Interviewer: How does the starting design, an 84-residue minibinder, sit on the CRISPR type III-B/RAMP module-associated protein Cmr5 from Gammaproteobacteria?

The target sequence is: MAQLISQQRAAFALRHMEQALRHTPEKQRQIRTVANSIPAQIQRTGLGQTLAFALSKQGKSDGAGWTYLYELLQEWLCQEQQIYRGGTLMASLCQGDIRHYQQAQAEALALLVWVRKFARAMLESSASKERG

The starting binder is: DSEDKKKKKIIKKALEFLKEAEILSDDLFNELLKMLKKHDPKMVAKVILEIIDNGDFDFENEEDDNIFGEFKKLLKEMIEDDDD

Predicted complex (target, then binder):
Amino acid sequence: MAQLISQQRAAFALRHMEQALRHTPEKQRQIRTVANSIPAQIQRTGLGQTLAFALSKQGKSDGAGWTYLYELLQEWLCQEQQIYRGGTLMASLCQGDIRHYQQAQAEALALLVWVRKFARAMLESSASKERG
Amino acid sequence: DSEDKKKKKIIKKALEFLKEAEILSDDLFNELLKMLKKHDPKMVAKVILEIIDNGDFDFENEEDDNIFGEFKKLLKEMIEDDDD
């Protein structure tokens, strides 16, 4: 029997990737690119530095994917799983203890497995199926 | 159009089997049905395959195991048929 939390992650990721289909192909490509790279970046530099980088891209033309993924992680960690109980994700990470940080990072990586899989299955690609 | 309707019917039966086997939660099942109504059946097949690729499933009987394998095969064929 499948684990309930794994199905909750999958359902959440699927809803967000389905919503992403409503955006332009260029925004979809940006979201797909970030979804594909963000798990490795978290593993290399940690959740906090990765989220700070994502915030630095807000409002920039090449930042739509980073903003989308930041907001997706904020919704999951602060609203759905309530590892942090209110406020913004970045503020919560800066004010929280190491136990909550480690929990948040592990949970983010677990969710992003599904986000990456569905982004690859669903979102517009710059390289592959366009030649079709 | 009639080919897409056949694919959607097969996918819907696969979703019903996966829900009855408790591989899909009610939430995930309902999301996939909504997607099937709105999107290309090939996309939905890719999504289902990603979901079932992440787990080991122990069926209580050989009949259900065979049905699961058959649906998995049918979903993979849908992806290959539309992959030009």

Designer: Its second and third helices cover a helical face of the target. Binder Leu32, Met35, Met43, Val47 and Ile51 meet a hydrophobic patch formed by target Leu14, Leu21, Phe118 and Met122, while a loop holds target Gln7. All structures and outcomes here are computed, judged by a prediction model's interface score with no laboratory measurement. Each trial is compared with the template, the best design so far.

Interviewer: What happens with asparagine in place of the binder's Asp27, which forms a salt bridge with target Arg15?

Designer: Predicted binding is weaker. Asn27 only grazes target Ala11, and the missing charge pair is the likely cost.

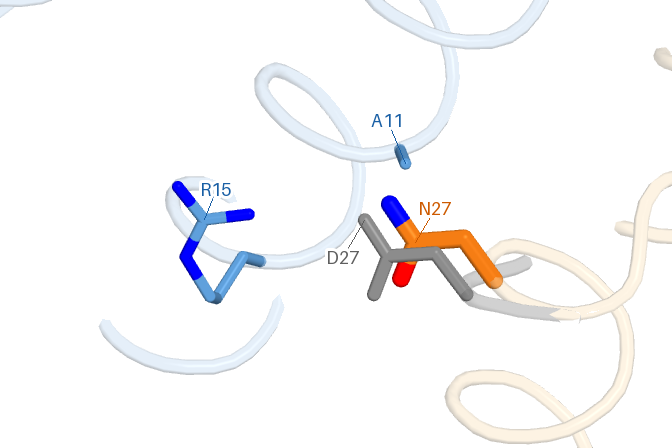
Asparagine in place of Asp27 near target Ala11 and Arg15, with the old side chain gray, the new one orange and target residues blue. In every panel, a dashed line is a polar contact in that particular model; only those that persist from model to model count as bonds in the text.

Interviewer: And tyrosine in place of Leu28, with arginine in place of Glu31? Leu28 rests on target Ala10 and Ala11, and Glu31 on target Arg15.

Designer: The pair is expected to reduce affinity sharply. Tyr28 keeps both alanines and Arg31 shifts to target Leu14, but binder Asp27 loses its salt bridge and Ser25 loosens its hold on target Gln7. Crowding by the ring or repulsion between arginines could be responsible.

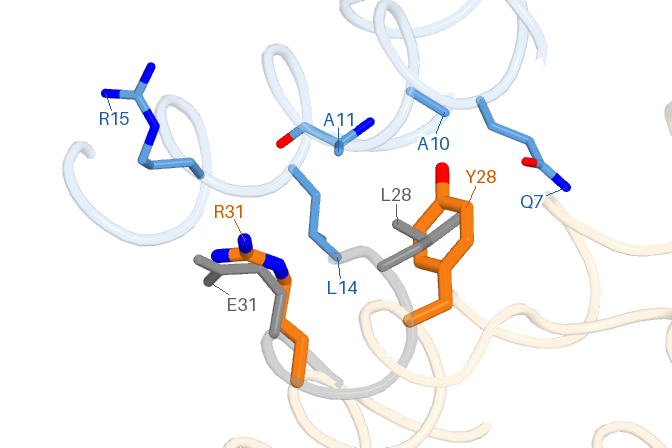
Tyrosine in place of Leu28 and arginine in place of Glu31, with target Gln7, Ala10, Ala11, Leu14 and Arg15.

Interviewer: What about glutamate in place of Asp83, in the binder's tail, with no steady target contact?

Designer: Predicted binding is essentially unchanged. Glu83 keeps the charge and finds no lasting partner either.

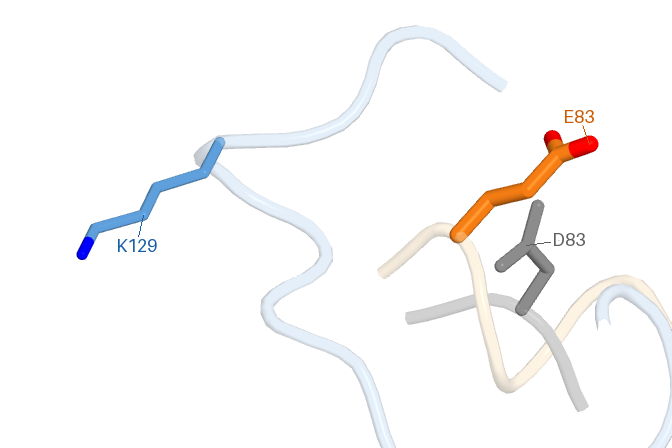
Glutamate in place of Asp83, with target Lys129.

Interviewer: Take alanine in place of Leu32 and isoleucine in place of Val47. Both original residues touch target Leu14, and Val47 also meets Phe118 and Met122.

Designer: That design is inferior by the score, although binder Glu31 gains a salt bridge with target Arg15. Ile47 keeps all three partners while Ala32 loses contact, so I suspect the missing leucine, though neither substitution is tested alone.

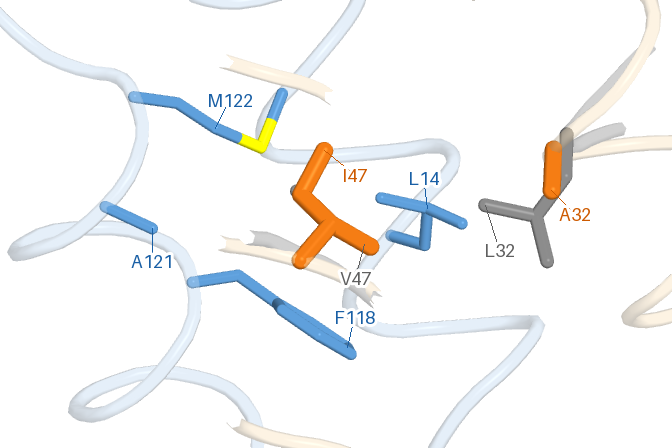
Alanine in place of Leu32 and isoleucine in place of Val47, with target Leu14, Phe118 and Met122.

Interviewer: How does alanine fare in place of Leu24, a loop residue that just brushes target Gln7?

Designer: It is predicted to destabilize the complex. Ala24 brushes the same residue, so the contacts offer no explanation. Perhaps leucine supports the loop's shape.

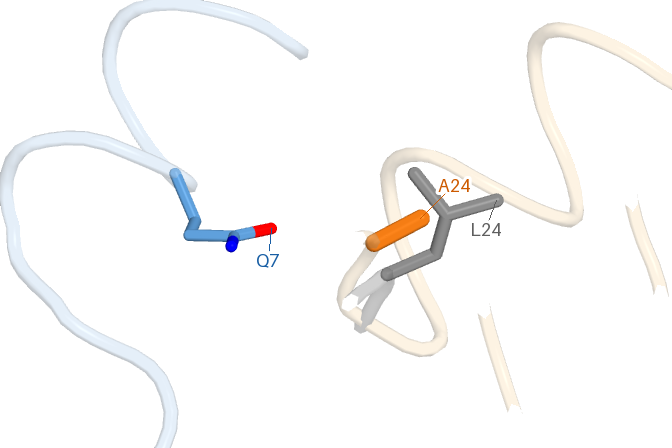
Alanine in place of Leu24, with target Gln7.

Interviewer: Suppose we have lysine in place of Asp27, the partner of target Arg15, and phenylalanine in place of Ile51, which lies against target Phe118.

Designer: Predicted binding weakens. Phe51 reaches target Ala10 and Trp114 as well as Phe118, but Lys27 loses the salt bridge and merely skims Ala11. That loss may outweigh the extra packing, though the ring's own effect is unknown.

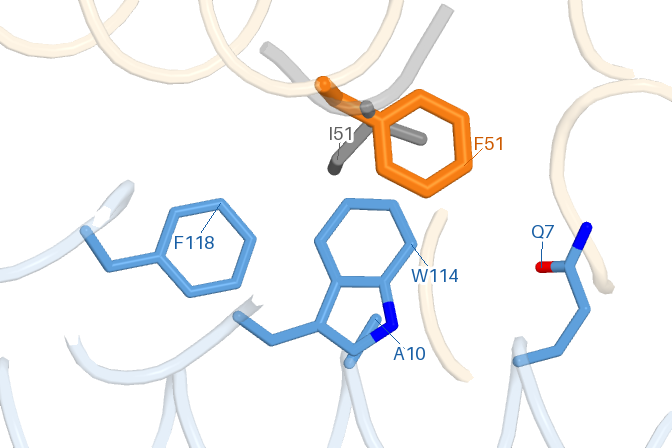
Phenylalanine in place of Ile51, with target Gln7, Ala10, Trp114 and Phe118.

Interviewer: In the third helix, Glu50 lies along target Lys117 and forms a salt bridge with it. What about alanine in place of Glu50?

Designer: By the score, the two are about level. Ala50 touches target Phe118 instead, suggesting that this bridge is dispensable.

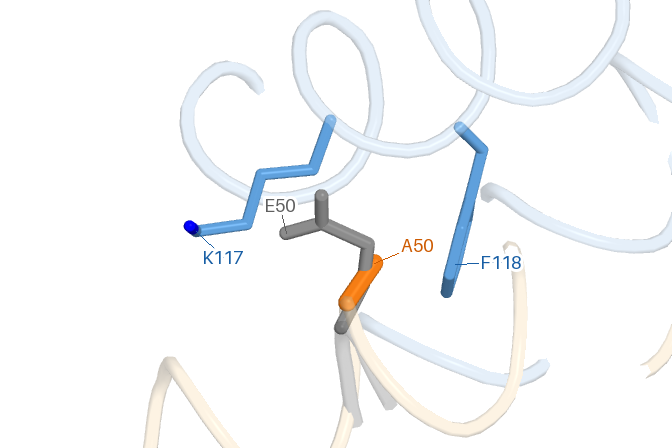
Alanine in place of Glu50, with target Lys117 and Phe118.

Interviewer: And leucine in place of Glu50, that same partner of Lys117?

Designer: Predicted binding is much weaker, even though Leu50 contacts target Lys117 and Phe118. Since alanine is tolerated, lost charge alone cannot explain it. A branched hydrophobic group may fit poorly here.

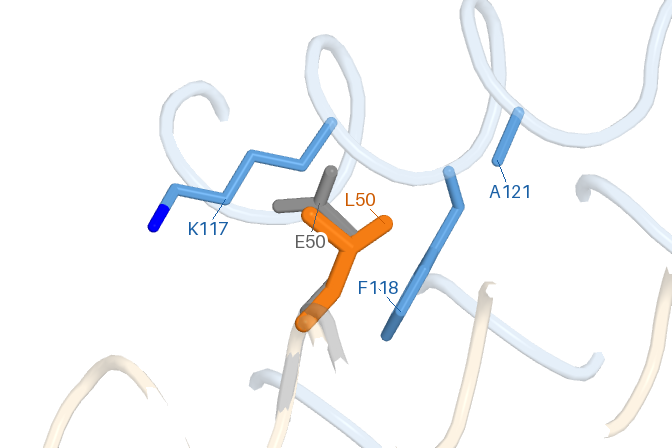
Leucine in place of Glu50, with target Lys117, Phe118 and Ala121.

Interviewer: What does lysine do in place of Leu32, which sits against target Leu14?

Designer: It is predicted to destabilize the complex severely. No reliable binding arrangement emerges, so there are no new contacts to describe. Burying a charge against the hydrophobic patch is the probable problem.

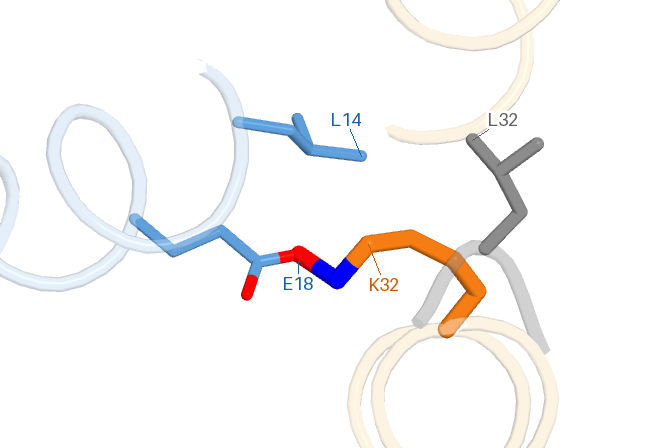
Lysine in place of Leu32, with target Leu14 and Glu18.

Interviewer: Consider glutamate in place of Ser25, which hydrogen-bonds to target Gln7, plus glutamate in place of Gly69, which has no steady target contact.

Designer: Together they are expected to enhance affinity, and both enter the template. Glu25 keeps the backbone bond to Gln7 and adds packing on target Leu4, while binder Glu31 gains a salt bridge with target Arg15. Glu69 stays off the interface but might steady the fourth helix, so either could contribute.

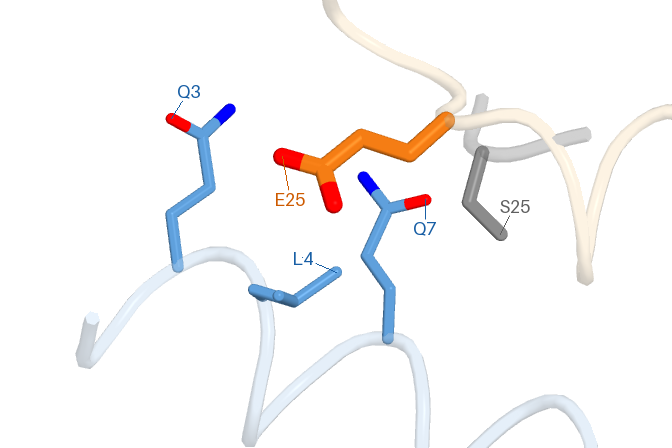
Glutamate in place of Ser25, with target Gln3, Leu4 and Gln7.

Interviewer: Now asparagine in place of Glu25, which touches target Leu4 and Gln7, and tyrosine in place of Asp27, which in this template only grazes target Ala11?

Designer: The result is inferior by the score. Tyr27 rests on Ala11, and Asn25 still bonds to Gln7 but gives up Leu4. Binder Glu31 also leaves target Arg15 and approaches the like-charged target Glu18. Those shifts probably outweigh a new bridge from binder Asp53 to target Lys117.

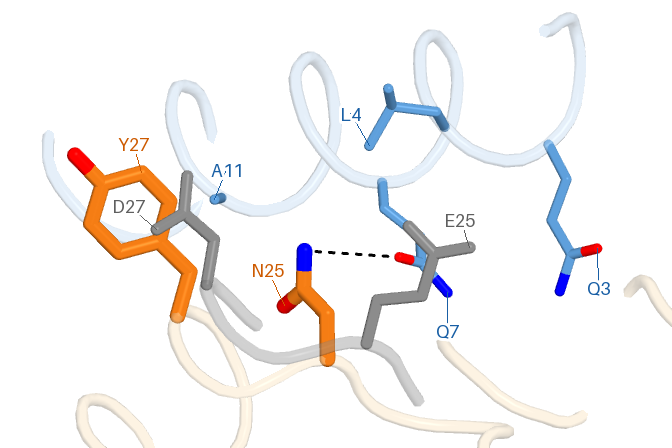
Asparagine in place of Glu25 and tyrosine in place of Asp27, with target Leu4, Gln7 and Ala11.

Interviewer: What about aspartate in place of Glu31, now paired with target Arg15, and arginine in place of Leu32, on target Leu14?

Designer: Predicted binding is far weaker, and the model finds no convincing placement for the binder. The lysine trial points toward the charge at position 32, though the shorter acid may contribute.

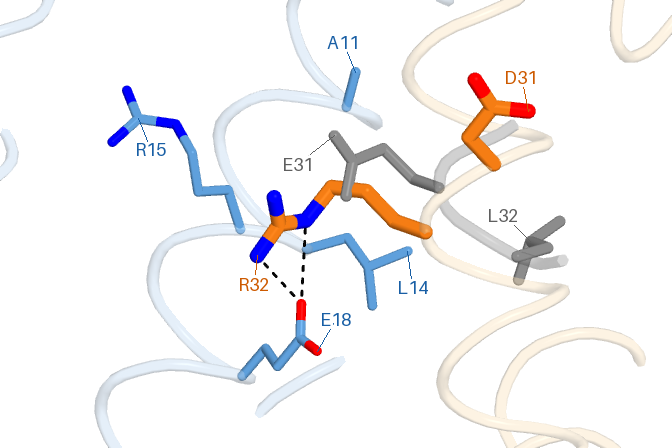
Aspartate in place of Glu31 and arginine in place of Leu32, with target Leu14, Arg15 and Glu18.

Interviewer: How about lysine in place of Ile23, whose backbone bonds to target Gln7, and lysine in place of Glu70, which lacks a steady target contact?

Designer: They are predicted to stabilize the complex, so the template takes both. Lys23 keeps the backbone bond, and Lys70 remains without a partner. Elsewhere, binder Glu25 gains target Gln8 and binder Asn54 gains target Trp114 and Lys117, while binder Glu50 loses a bridge to target Arg120. The benefit looks indirect and cannot be assigned to either lysine.

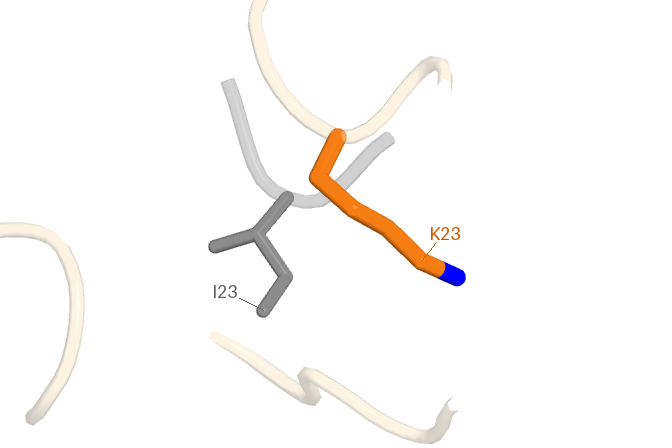
Lysine in place of Ile23, with no target residue close enough to be drawn.

Interviewer: What happens with tyrosine in place of Glu50, still paired with target Lys117?

Designer: It is expected to reduce affinity greatly. Tyr50 lies against target Lys117 and Ala121 without the bridge. As with leucine, hydrophobic bulk seems unsuitable.

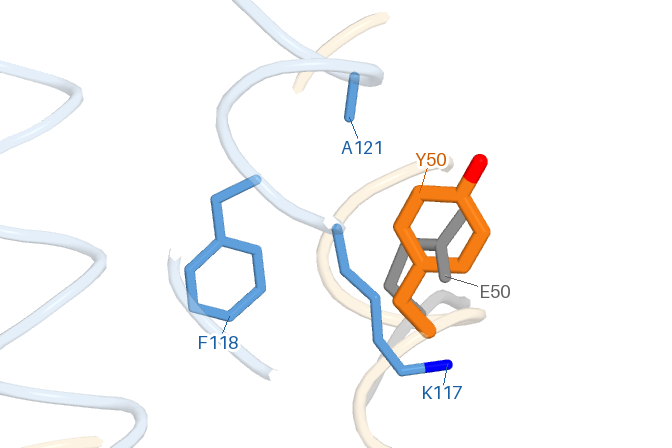
Tyrosine in place of Glu50, with target Lys117, Phe118 and Ala121.

Interviewer: And on this template, alanine in place of Glu50, the partner of Lys117?

Designer: Predicted binding again holds steady, and glutamate stays. Ala50 makes only faint contact with target Trp114, Lys117 and Phe118, so this position apparently need not be filled.

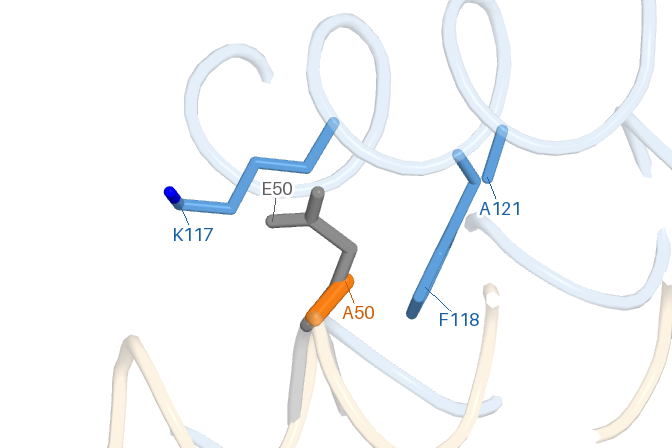
Alanine in place of Glu50, with target Lys117, Phe118 and Ala121.

Interviewer: Take methionine in place of Leu24, which skims target Gln7, and histidine in place of Asn54, which rests on target Trp114 and Lys117.

Designer: The design is comparable by the score, so neither is kept. Both new residues retain the old contacts, and methionine may preserve loop support that alanine cannot.

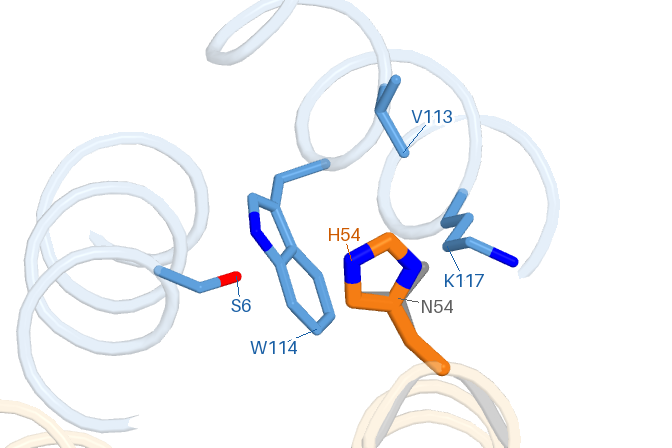
Histidine in place of Asn54, with target Ser6, Val113, Trp114 and Lys117.

Interviewer: What about glutamate in place of Gly55, a third-helix residue with no steady target contact?

Designer: Predicted binding is stronger, and the substitution is kept. Glu55 hydrogen-bonds to target Ser6 and lies against Gln7 and Trp114. It probably helps by reaching surface that glycine leaves unused, and may also firm up the helix.

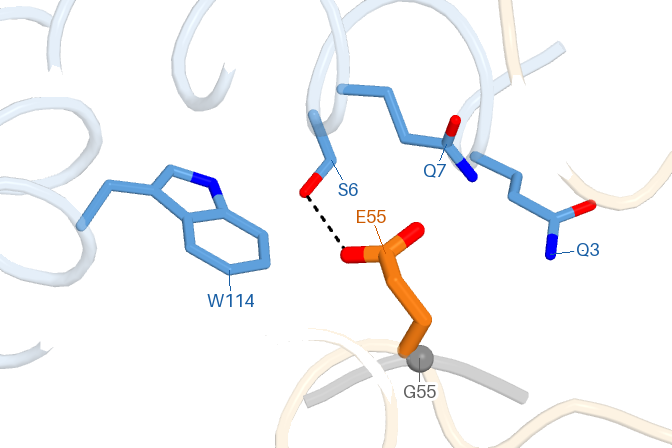
Glutamate in place of Gly55, with target Ser6, Gln7 and Trp114.

Interviewer: Which design is best overall?

Designer: That one, carrying Lys23, Glu25, Glu55, Glu69 and Lys70. It is far superior to the start by the score, with a confidently predicted interface.

Its sequence is: DSEDKKKKKIIKKALEFLKEAEKLEDDLFNELLKMLKKHDPKMVAKVILEIIDNEDFDFENEEDDNIFEKFKKLLKEMIEDDDD

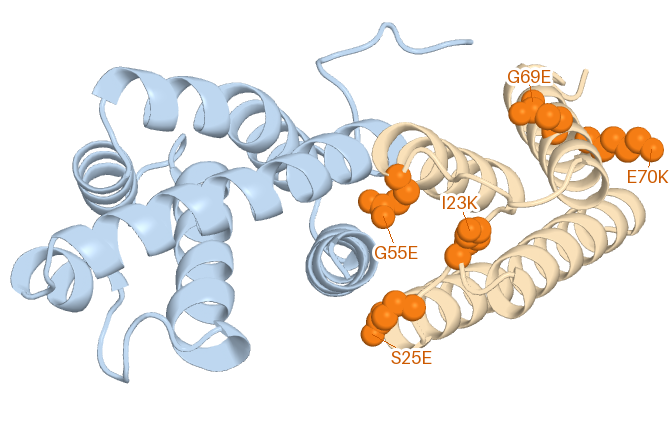
The whole final complex, with the target pale blue, the binder pale orange and side chains that differ from the start as orange spheres.

Interviewer: So what does this target want from a binder?

Designer: The predictions favor a hydrophobic center over target Leu14, Phe118 and Met122, supplied by binder Leu32, Met35, Met43, Val47 and Ile51. Of these, Leu32 has the clearest support, and several are never varied. Around it, they favor binder acids at 27 and 31 near target Arg15, a sizeable hydrophobic residue at 24, and loop backbone bonds to target Gln7. Glutamate suits binder position 55, reaching target Ser6 and Trp114, and probably 25, reaching target Leu4. Binder position 50 accepts glutamate or alanine. Avoid leucine or tyrosine there, positive charge at 32, and removing the acids that face Arg15.